Client: The target is a bacterial phage protein, with this sequence: MAAKTVTIESKDYVFNTLKEAQKYYDTIVKELYDAKLTLTTGQDLEDLKWIYTTYCNHTNYNVDRLKEFDIVGFKGISTVRQNGGQYIPTKCCAVIFSDGTEEEFFTDKAIKEIAIKQNPR

The starting design is a 92-residue minibinder: SREELRKKVFENLEKSEDFKEKLKEIKDYNKEYNKNSNMDKLVETIVDVAVTDVHDPLEDQDVDLEEEDIYEIFEEHPDEYREIILKILKSQ

The predicted pose of the binder on its target:
């Protein structure tokens, strides 16, 4: 039975399962949120940049923005979606671009897309 | 078989601690900030969350299901889906 491994190239590391990879980066995002910190240096920054960029390239999302602006950091945020008259609160990441703008970034969704593309059927 | 896939889908949904935690956050938020919320409305609105929380662990189990297939299984067995969600919401 072939496991769905996830290779994070910026980290030079292979997670044994999708869930392990998702939890690793979810923990980082939660810590940033709780501490009200912006991540601007280090391996975790390089990993999130790689994850975001790879997701964008795989899905053709925001690719022009990546050509125009650098990613300078990430922070943890809380957002609330509304669906059918109900609120869906979600903790997620915000990617921060060099022009000072920010965008919601769901690391679990991005890592899943990466894992699927790395393990084609 | 389709029956074996149904069993895996609903077993993963019922056993997911991550899903239970997400449901609790959604329930508590709407209880505090949404006067028009009730359990029946919550069941209707969280299907996307349920699909994701089932699909992620099935990828690790090498089960060849797409998210669309999971939506279809929930549509084929709406009472089973609804009973699991309500059981979780009432236990919290």
């Amino acid at each position: 039975m072939a496991a769905k491994t996830v290779t994070i190239e910026s980290k030079d590391y292979v997670f044994n399962t999708l869930k392990e990879a998702q939890k690793y980066y979810d923990t980082i995002v939660k810590e940033l949120y709780d501490a009200k910190l912006t991540l601007t240096t280090g391996q975790d920054l390089e990993d999130l940049k790689w994850i975001y960029t790879t997701y964008c390239n795989h899905t053709n999302y925001n690719v022009d923005r990546l050509k125009e602006f650098d990613i300078v950091g990430f922070k943890g945020i809380s957002t609330v979606r509304q669906n059918g008259g109900q609120y869906i609160p979600t903790k997620c990441c915000a990617v921060i671009f060099s022009d000072g703008t920010e965008e919601e970034f769901f690391t679990d969704k991005a890592i899943k897309e990466i894992a699927i593309k790395q393990n084609p059927r | 078989s389709r029956e074996e896939l149904r069993k895996k889908v609903f077993e993963n949904l019922e056993k997911s601690e991550d899903f239970k935690e997400k449901l609790k956050e959604i329930k508590d938020y709407n209880k505090e900030y949404n006067k028009n919320s009730n359990m029946d409305k919550l069941v209707e609105t969280i299907v996307d969350v349920a699909v994701t929380d089932v699909h992620d662990p099935l990828e690790d189990q090498d089960v060849d299901l797409e998210e669309e297939d999971i939506y279809e299984i929930f549509e084929e067995h709406p009472d089973e889906y609804r009973e699991i969600i309500l059981k979780i919401l009432k236990s919290q």

How does it sit on the target?

Consultant: All the structures and outcomes here are computed predictions, untested by experiment. The binder mainly uses its second and third helices. Its Ile26, Tyr29, Asn30, Lys41, Leu42 and Thr45 gather around the target's strands between Val80 and Pro89. Further along the third helix, its His55, Asp56, Glu59 and Asp60 meet a patch that includes the target's Leu18, Lys19, Lys112 and Arg121.

Client: What does Lys41Pro do to the binder?

Consultant: It ranks far worse than the start. Lys41, in the third helix, rests against the target's Gln86, and with proline there the binder cannot be placed reliably. Proline lacks a backbone amide hydrogen and may distort the helix.

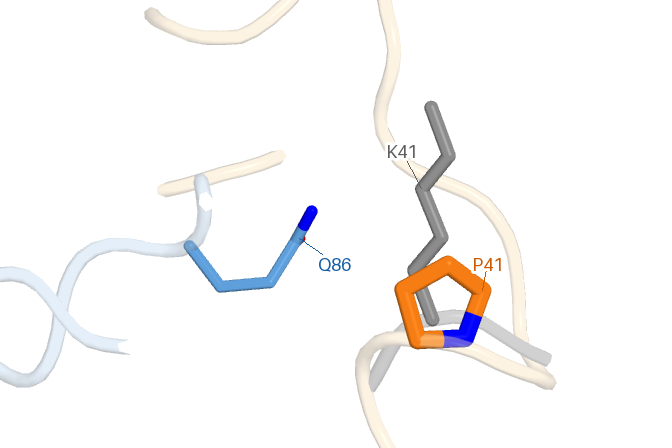
Lys41Pro is overlaid on the earlier pose beside target Gln86, with the old side chain gray, the new one orange and target residues blue. Here and below, any dashes link polar atoms that lie close in one sampled model; the text follows the consensus of the predictions, so the two can differ.

Client: And Asp60Glu?

Consultant: Predicted binding is reduced. Asp60 touches the target's Thr17 and Leu18 and hydrogen-bonds to the backbone of Leu18 and Lys19, whereas the mutant has no dependable pose. Glutamate keeps the charge, but is probably too long for this close fit to the backbone.

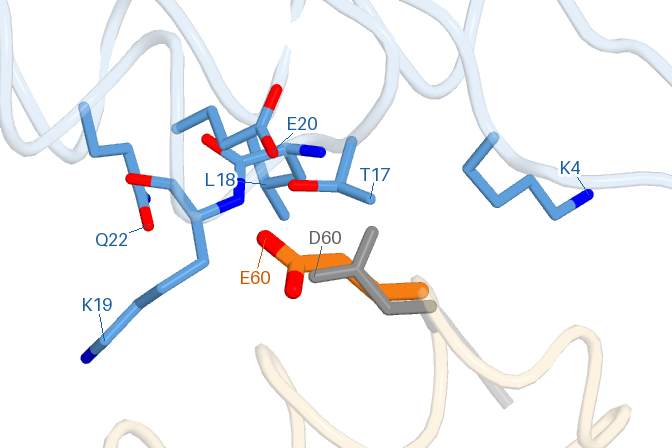
Asp60Glu is overlaid on the earlier pose near target Thr17, Leu18 and Lys19.

Client: How about the same swap in the binder's loop, Asp64Glu?

Consultant: That is predicted to be neutral, so the start remains the incumbent. A salt bridge to the target's Arg121 becomes a simple contact, which suggests that this charge pair contributes little.

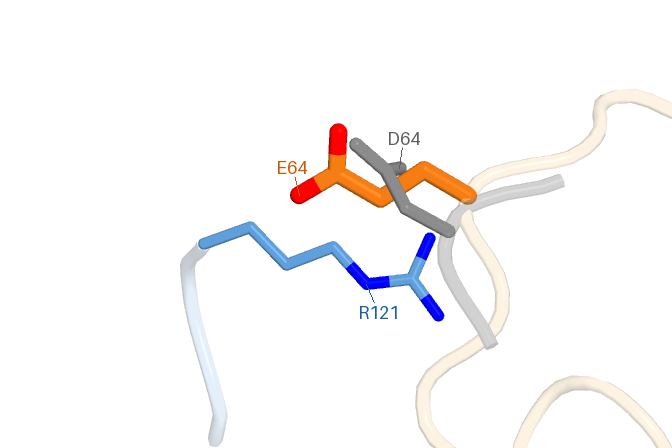
Asp64Glu is shown with target Arg121.

Client: What happens with Glu59Asp?

Consultant: The mutant ranks worse. Glu59, in the third helix, also forms a salt bridge with the target's Arg121, and with aspartate the binder's placement becomes uncertain. The shorter acid may reach the target less easily, and it is generally less comfortable in a helix.

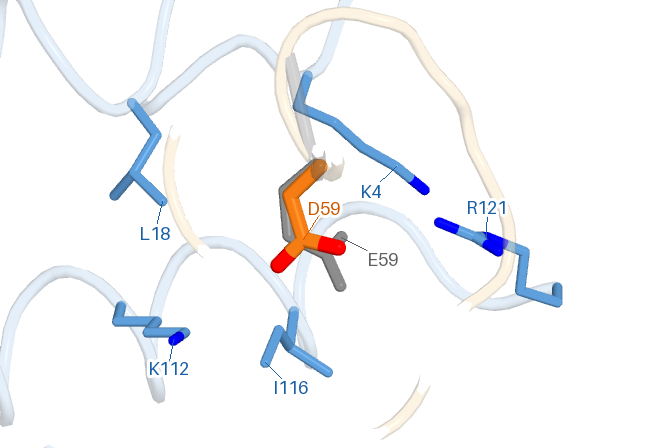
Glu59Asp is overlaid on the earlier pose near target Leu18, Ile116 and Arg121.

Client: And Glu59Phe?

Consultant: It ranks far better and becomes the incumbent. In place of the salt bridge, the ring lies against the target's Lys4, Leu18, Ala115 and Ile116. This largely nonpolar surface seems to suit a big hydrophobic group much more than either acid, enough to outweigh the accompanying loss of the hydrogen bond from binder Asp56 to target Gln22.

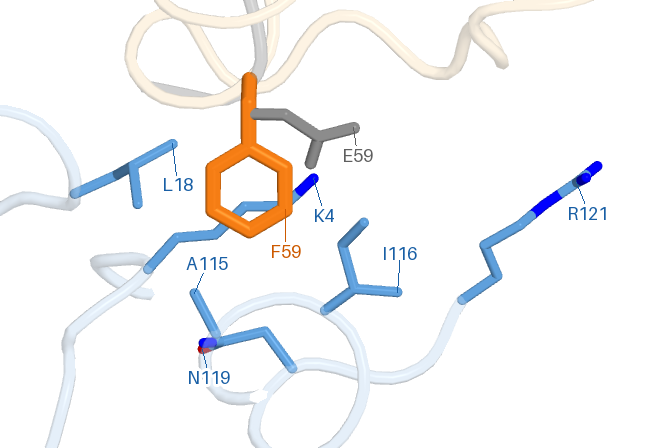
Glu59Phe is shown among target Lys4, Leu18, Ala115, Ile116 and Arg121.

Client: With Phe59 in place, what does Asn30Asp do?

Consultant: Predicted binding is sharply reduced. Asn30, in the second helix, sits against the target's Gln86 and Tyr87 and hydrogen-bonds to the Tyr87 backbone. Aspartate only grazes Gln86, and the binder's Ser37, Lys41 and Thr45 lose contacts too. Although similar in shape, aspartate cannot donate a side-chain hydrogen bond, which this strand may require.

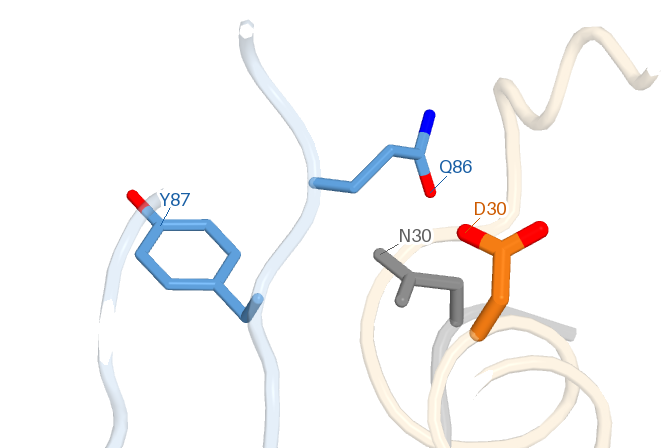
Asn30Asp is shown with target Gln86 and Tyr87.

Client: How does Thr45Ala fare?

Consultant: It is predicted to be beneficial and is carried forward. Alanine gives up threonine's packing against target Asn83 and its hydrogen bond to that residue's backbone. It keeps its own backbone hydrogen bond to Asn83 and the contact with target Gln86. The contacts alone don't explain the gain, but a smaller, unbranched residue may fit better where helix meets strand.

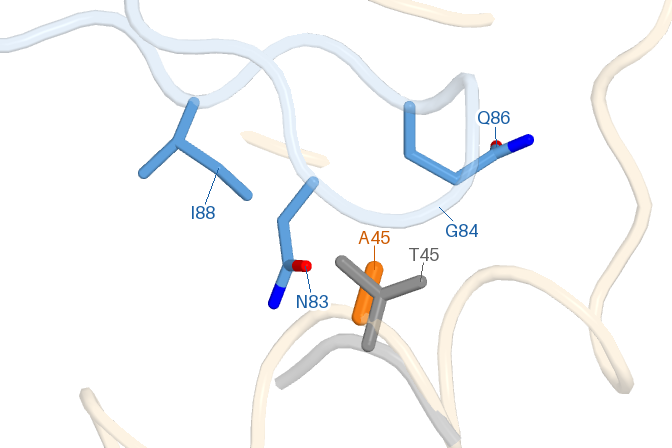
Thr45Ala is shown with target Asn83, Gly84, Gln86 and Ile88.

Client: What about His55Asp?

Consultant: This mutant ranks far below the incumbent. His55 lies against the target's Lys112 and hydrogen-bonds to it, while aspartate finds no lasting partner. The binder shifts, its Asp18 parts from target Lys19, and its Asp56 loses packing contacts. An acid near a lysine looks attractive, but charge apparently cannot replace the ring's shape and reach.

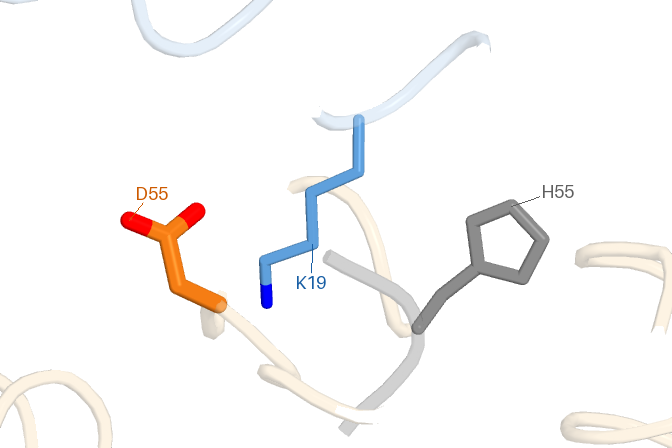
His55Asp is shown near target Lys19, with the old binder overlaid on the new pose.

Client: And next door, Asp56Pro?

Consultant: That is predicted to be strongly deleterious. Asp56 contacts the target's Leu18 and forms a salt bridge with Lys112, and proline holds neither. The pose moves, bringing binder Val49 against target Asn83 and Ile88 but detaching binder Asp18 and His55 from their lysine partners. The lost charge and a disturbed helix could both contribute.

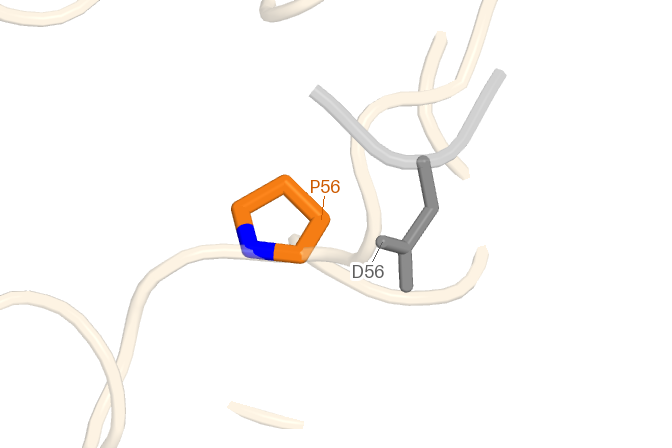
Asp56Pro is shown with the old binder overlaid on the new pose and no target residue near enough to draw.

Client: What does Tyr29Ile change?

Consultant: Predicted binding is unchanged, so tyrosine stays. Either side chain covers the target's Val80, Tyr87 and Pro89, and in the mutant binder Ile26 also reaches Pro89. Nonpolar bulk seems sufficient here, with or without a ring.

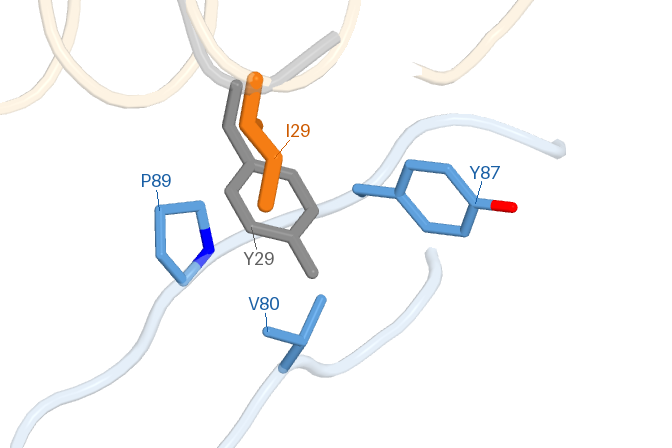
Tyr29Ile is shown with target Val80, Tyr87 and Pro89.

Client: And Pro57Ser?

Consultant: It ranks better and joins Phe59 and Ala45 in the incumbent. Proline has no persistent contact with the target, whereas serine hydrogen-bonds to its Lys19. Salt bridges also appear from binder Asp48 to target Arg81 and from binder Asp53 to target Lys19. Removing proline may let the third helix settle, so the serine's own bond need not be the whole reason.

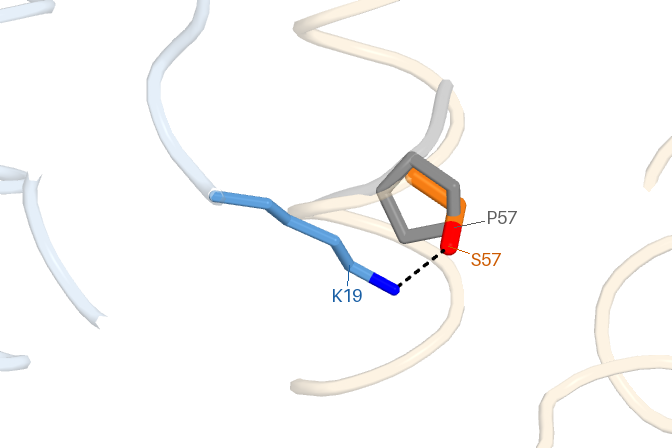
Pro57Ser is shown with target Lys19.

Client: How does Ile46Val compare?

Consultant: It ranks about level and is not kept. Both side chains only brush the target's Ile88 from the third helix, so trimming a carbon probably costs little.

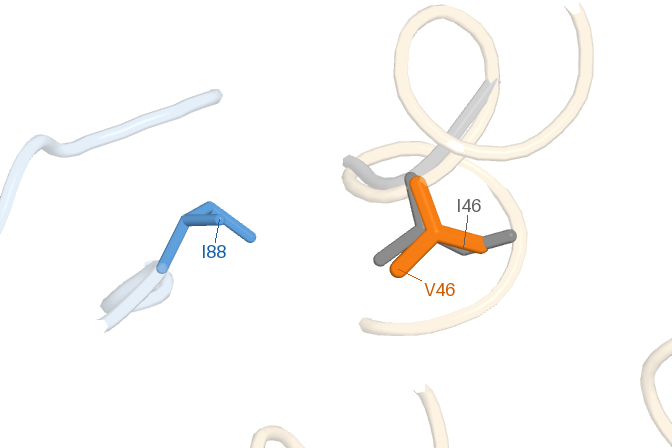
Ile46Val is shown with target Ile88.

Client: What about Ala45Ser?

Consultant: The edit is predicted to be neutral, and alanine stays. Serine retains the backbone hydrogen bond to target Asn83 and the contact with Gln86, though it no longer nestles against Asn83. Since a hydroxyl is tolerated, threonine's drawback is more likely its branching or bulk.

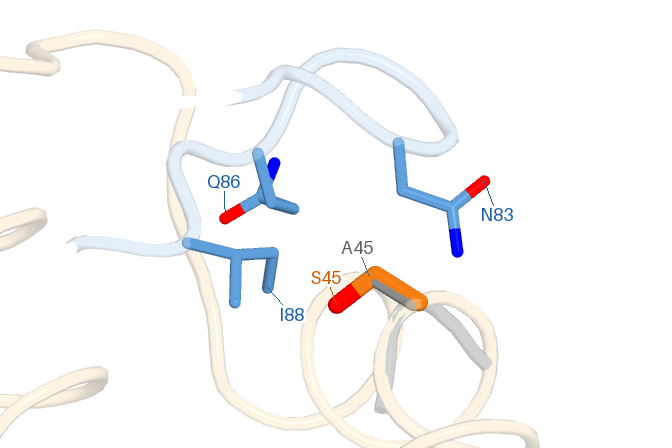
Ala45Ser is shown with target Asn83, Gln86 and Ile88.

Client: And Glu25Tyr, in the second helix?

Consultant: Predicted binding is essentially unchanged, so the incumbent stands. Glutamate just skims the target's Pro89, while tyrosine lies along Pro89, Thr90 and Lys91 and hydrogen-bonds to Ser78. Binder Glu21 gains salt bridges to target Lys23 and Lys30, but binder Lys22 loses its hydrogen bond to the Pro89 backbone and binder Asp48 its bridge to Arg81. The gains and losses may cancel.

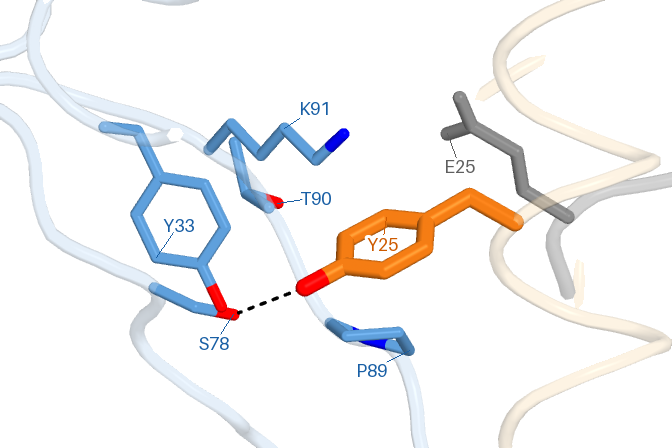
Glu25Tyr is shown with target Ser78, Pro89, Thr90 and Lys91.

Client: What does Asn30Gln do?

Consultant: It ranks far worse. Glutamine keeps none of asparagine's hold on target Gln86 and Tyr87, and binder Tyr29 comes away from target Val80 and Tyr87. New contacts elsewhere, such as binder Ser16 with target Lys19, don't compensate. Together with Asn30Asp, this suggests that the site needs an amide at exactly asparagine's length.

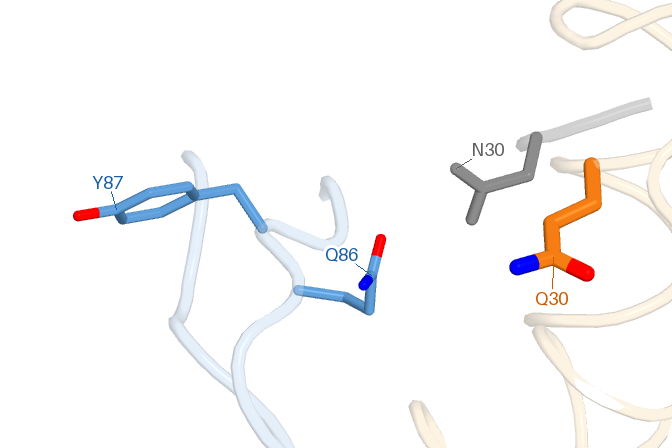
Asn30Gln is shown with target Gln86 and Tyr87.

Client: How about Asp64Gln?

Consultant: It ranks about the same and is set aside. In the incumbent, Asp64 simply touches the target's Arg121, and glutamine does likewise. As glutamate is also tolerated, neither length nor charge seems critical at this loop position.

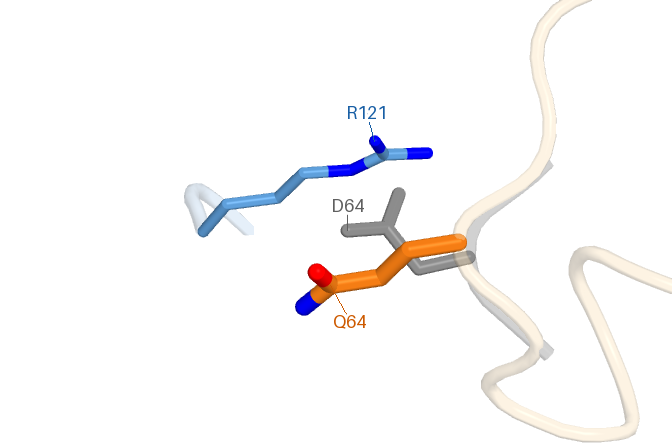
Asp64Gln is shown with target Arg121.

Client: And Leu65Gln?

Consultant: Predicted binding is greatly reduced. Leu65 is a loop residue with no stable target contact, yet the mutant cannot be positioned with any certainty. Interface contacts don't account for that. The leucine may support the binder's own fold in a way a polar side chain cannot.

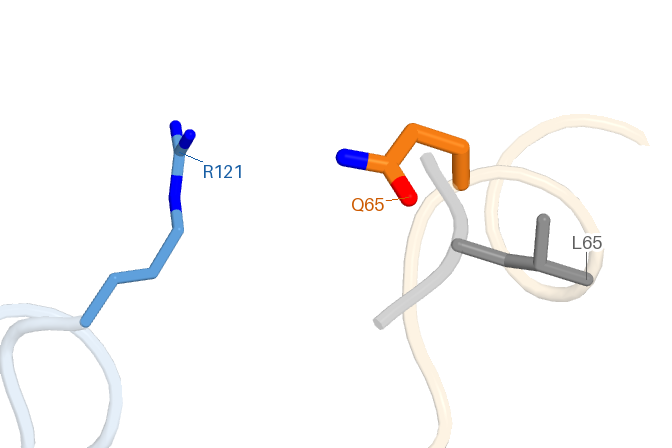
Leu65Gln is shown with target Arg121.

Client: What happens with Lys41Val?

Consultant: The prediction is strongly deleterious. Valine still touches target Gln86, but binder Asn30 loses its contact there and its hydrogen bond to the Tyr87 backbone, and binder Lys22 lets go of target Pro89. Valine and proline both suit helices less than lysine does, so local backbone shape may be what matters.

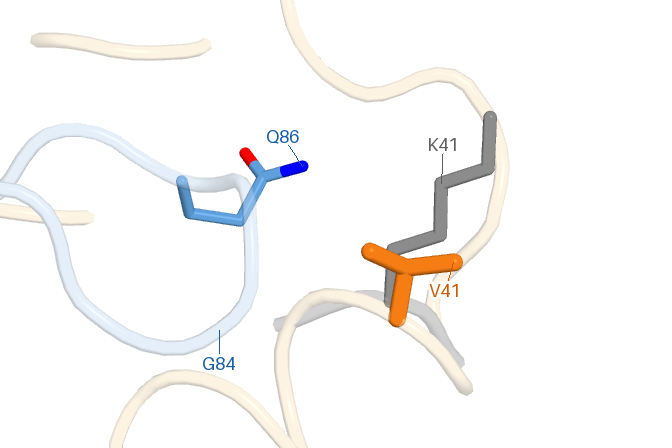
Lys41Val is shown with target Gly84 and Gln86.

Client: And Leu65Val?

Consultant: It is predicted to be neutral, and leucine stays. Neither residue consistently contacts the target, though the bridge from binder Asp48 to target Arg81 disappears. Tolerance of valine but not glutamine fits a hydrophobic role within the binder.

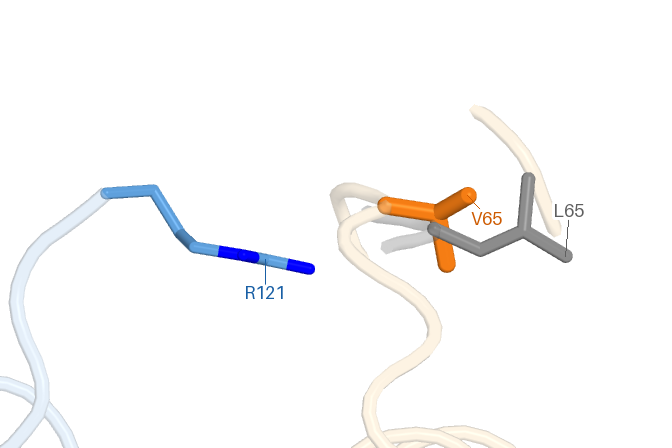
Leu65Val is shown with target Arg121.

Client: Which design ranks best overall?

Consultant: Thr45Ala/Pro57Ser/Glu59Phe, which ranks far better than the start and has a confidently predicted interface. Its sequence is: SREELRKKVFENLEKSEDFKEKLKEIKDYNKEYNKNSNMDKLVEAIVDVAVTDVHDSLFDQDVDLEEEDIYEIFEEHPDEYREIILKILKSQ

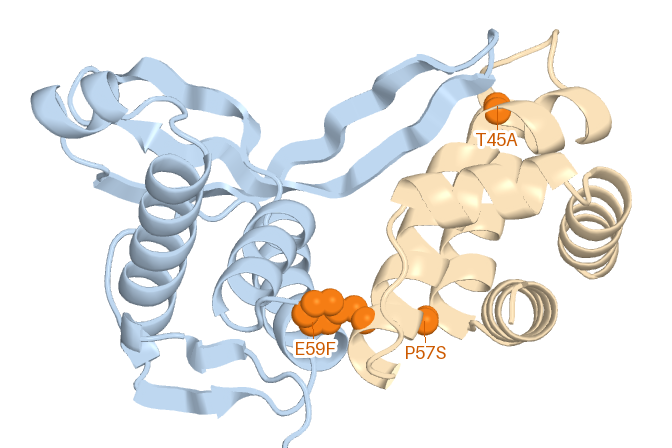
The whole final complex is shown with the target pale blue, the binder pale orange and the side chains that differ from the start as orange spheres.

Client: So what does this target want from a binder?

Consultant: Along the target's strands, the predictions favor asparagine at binder position 30 to bond with the Tyr87 backbone, nonpolar bulk at 29 over Val80, Tyr87 and Pro89, and a small, unbranched residue at 45 beside Asn83 and Gln86.

At the target's helices, they favor phenylalanine at binder position 59 against Leu18, Ala115 and Ile116. Around it belong the binder's His55 and Asp56 for target Lys112, its Ser57 for target Lys19, and its short Asp60 for the target backbone at Leu18 and Lys19.

They disfavor proline at binder positions 41, 56 and 57, valine at 41, acids at 30, 55 and 59, longer side chains at 30 and 60, and a polar replacement for the hydrophobic residue at 65. Binder positions 25, 46 and 64 appear more forgiving.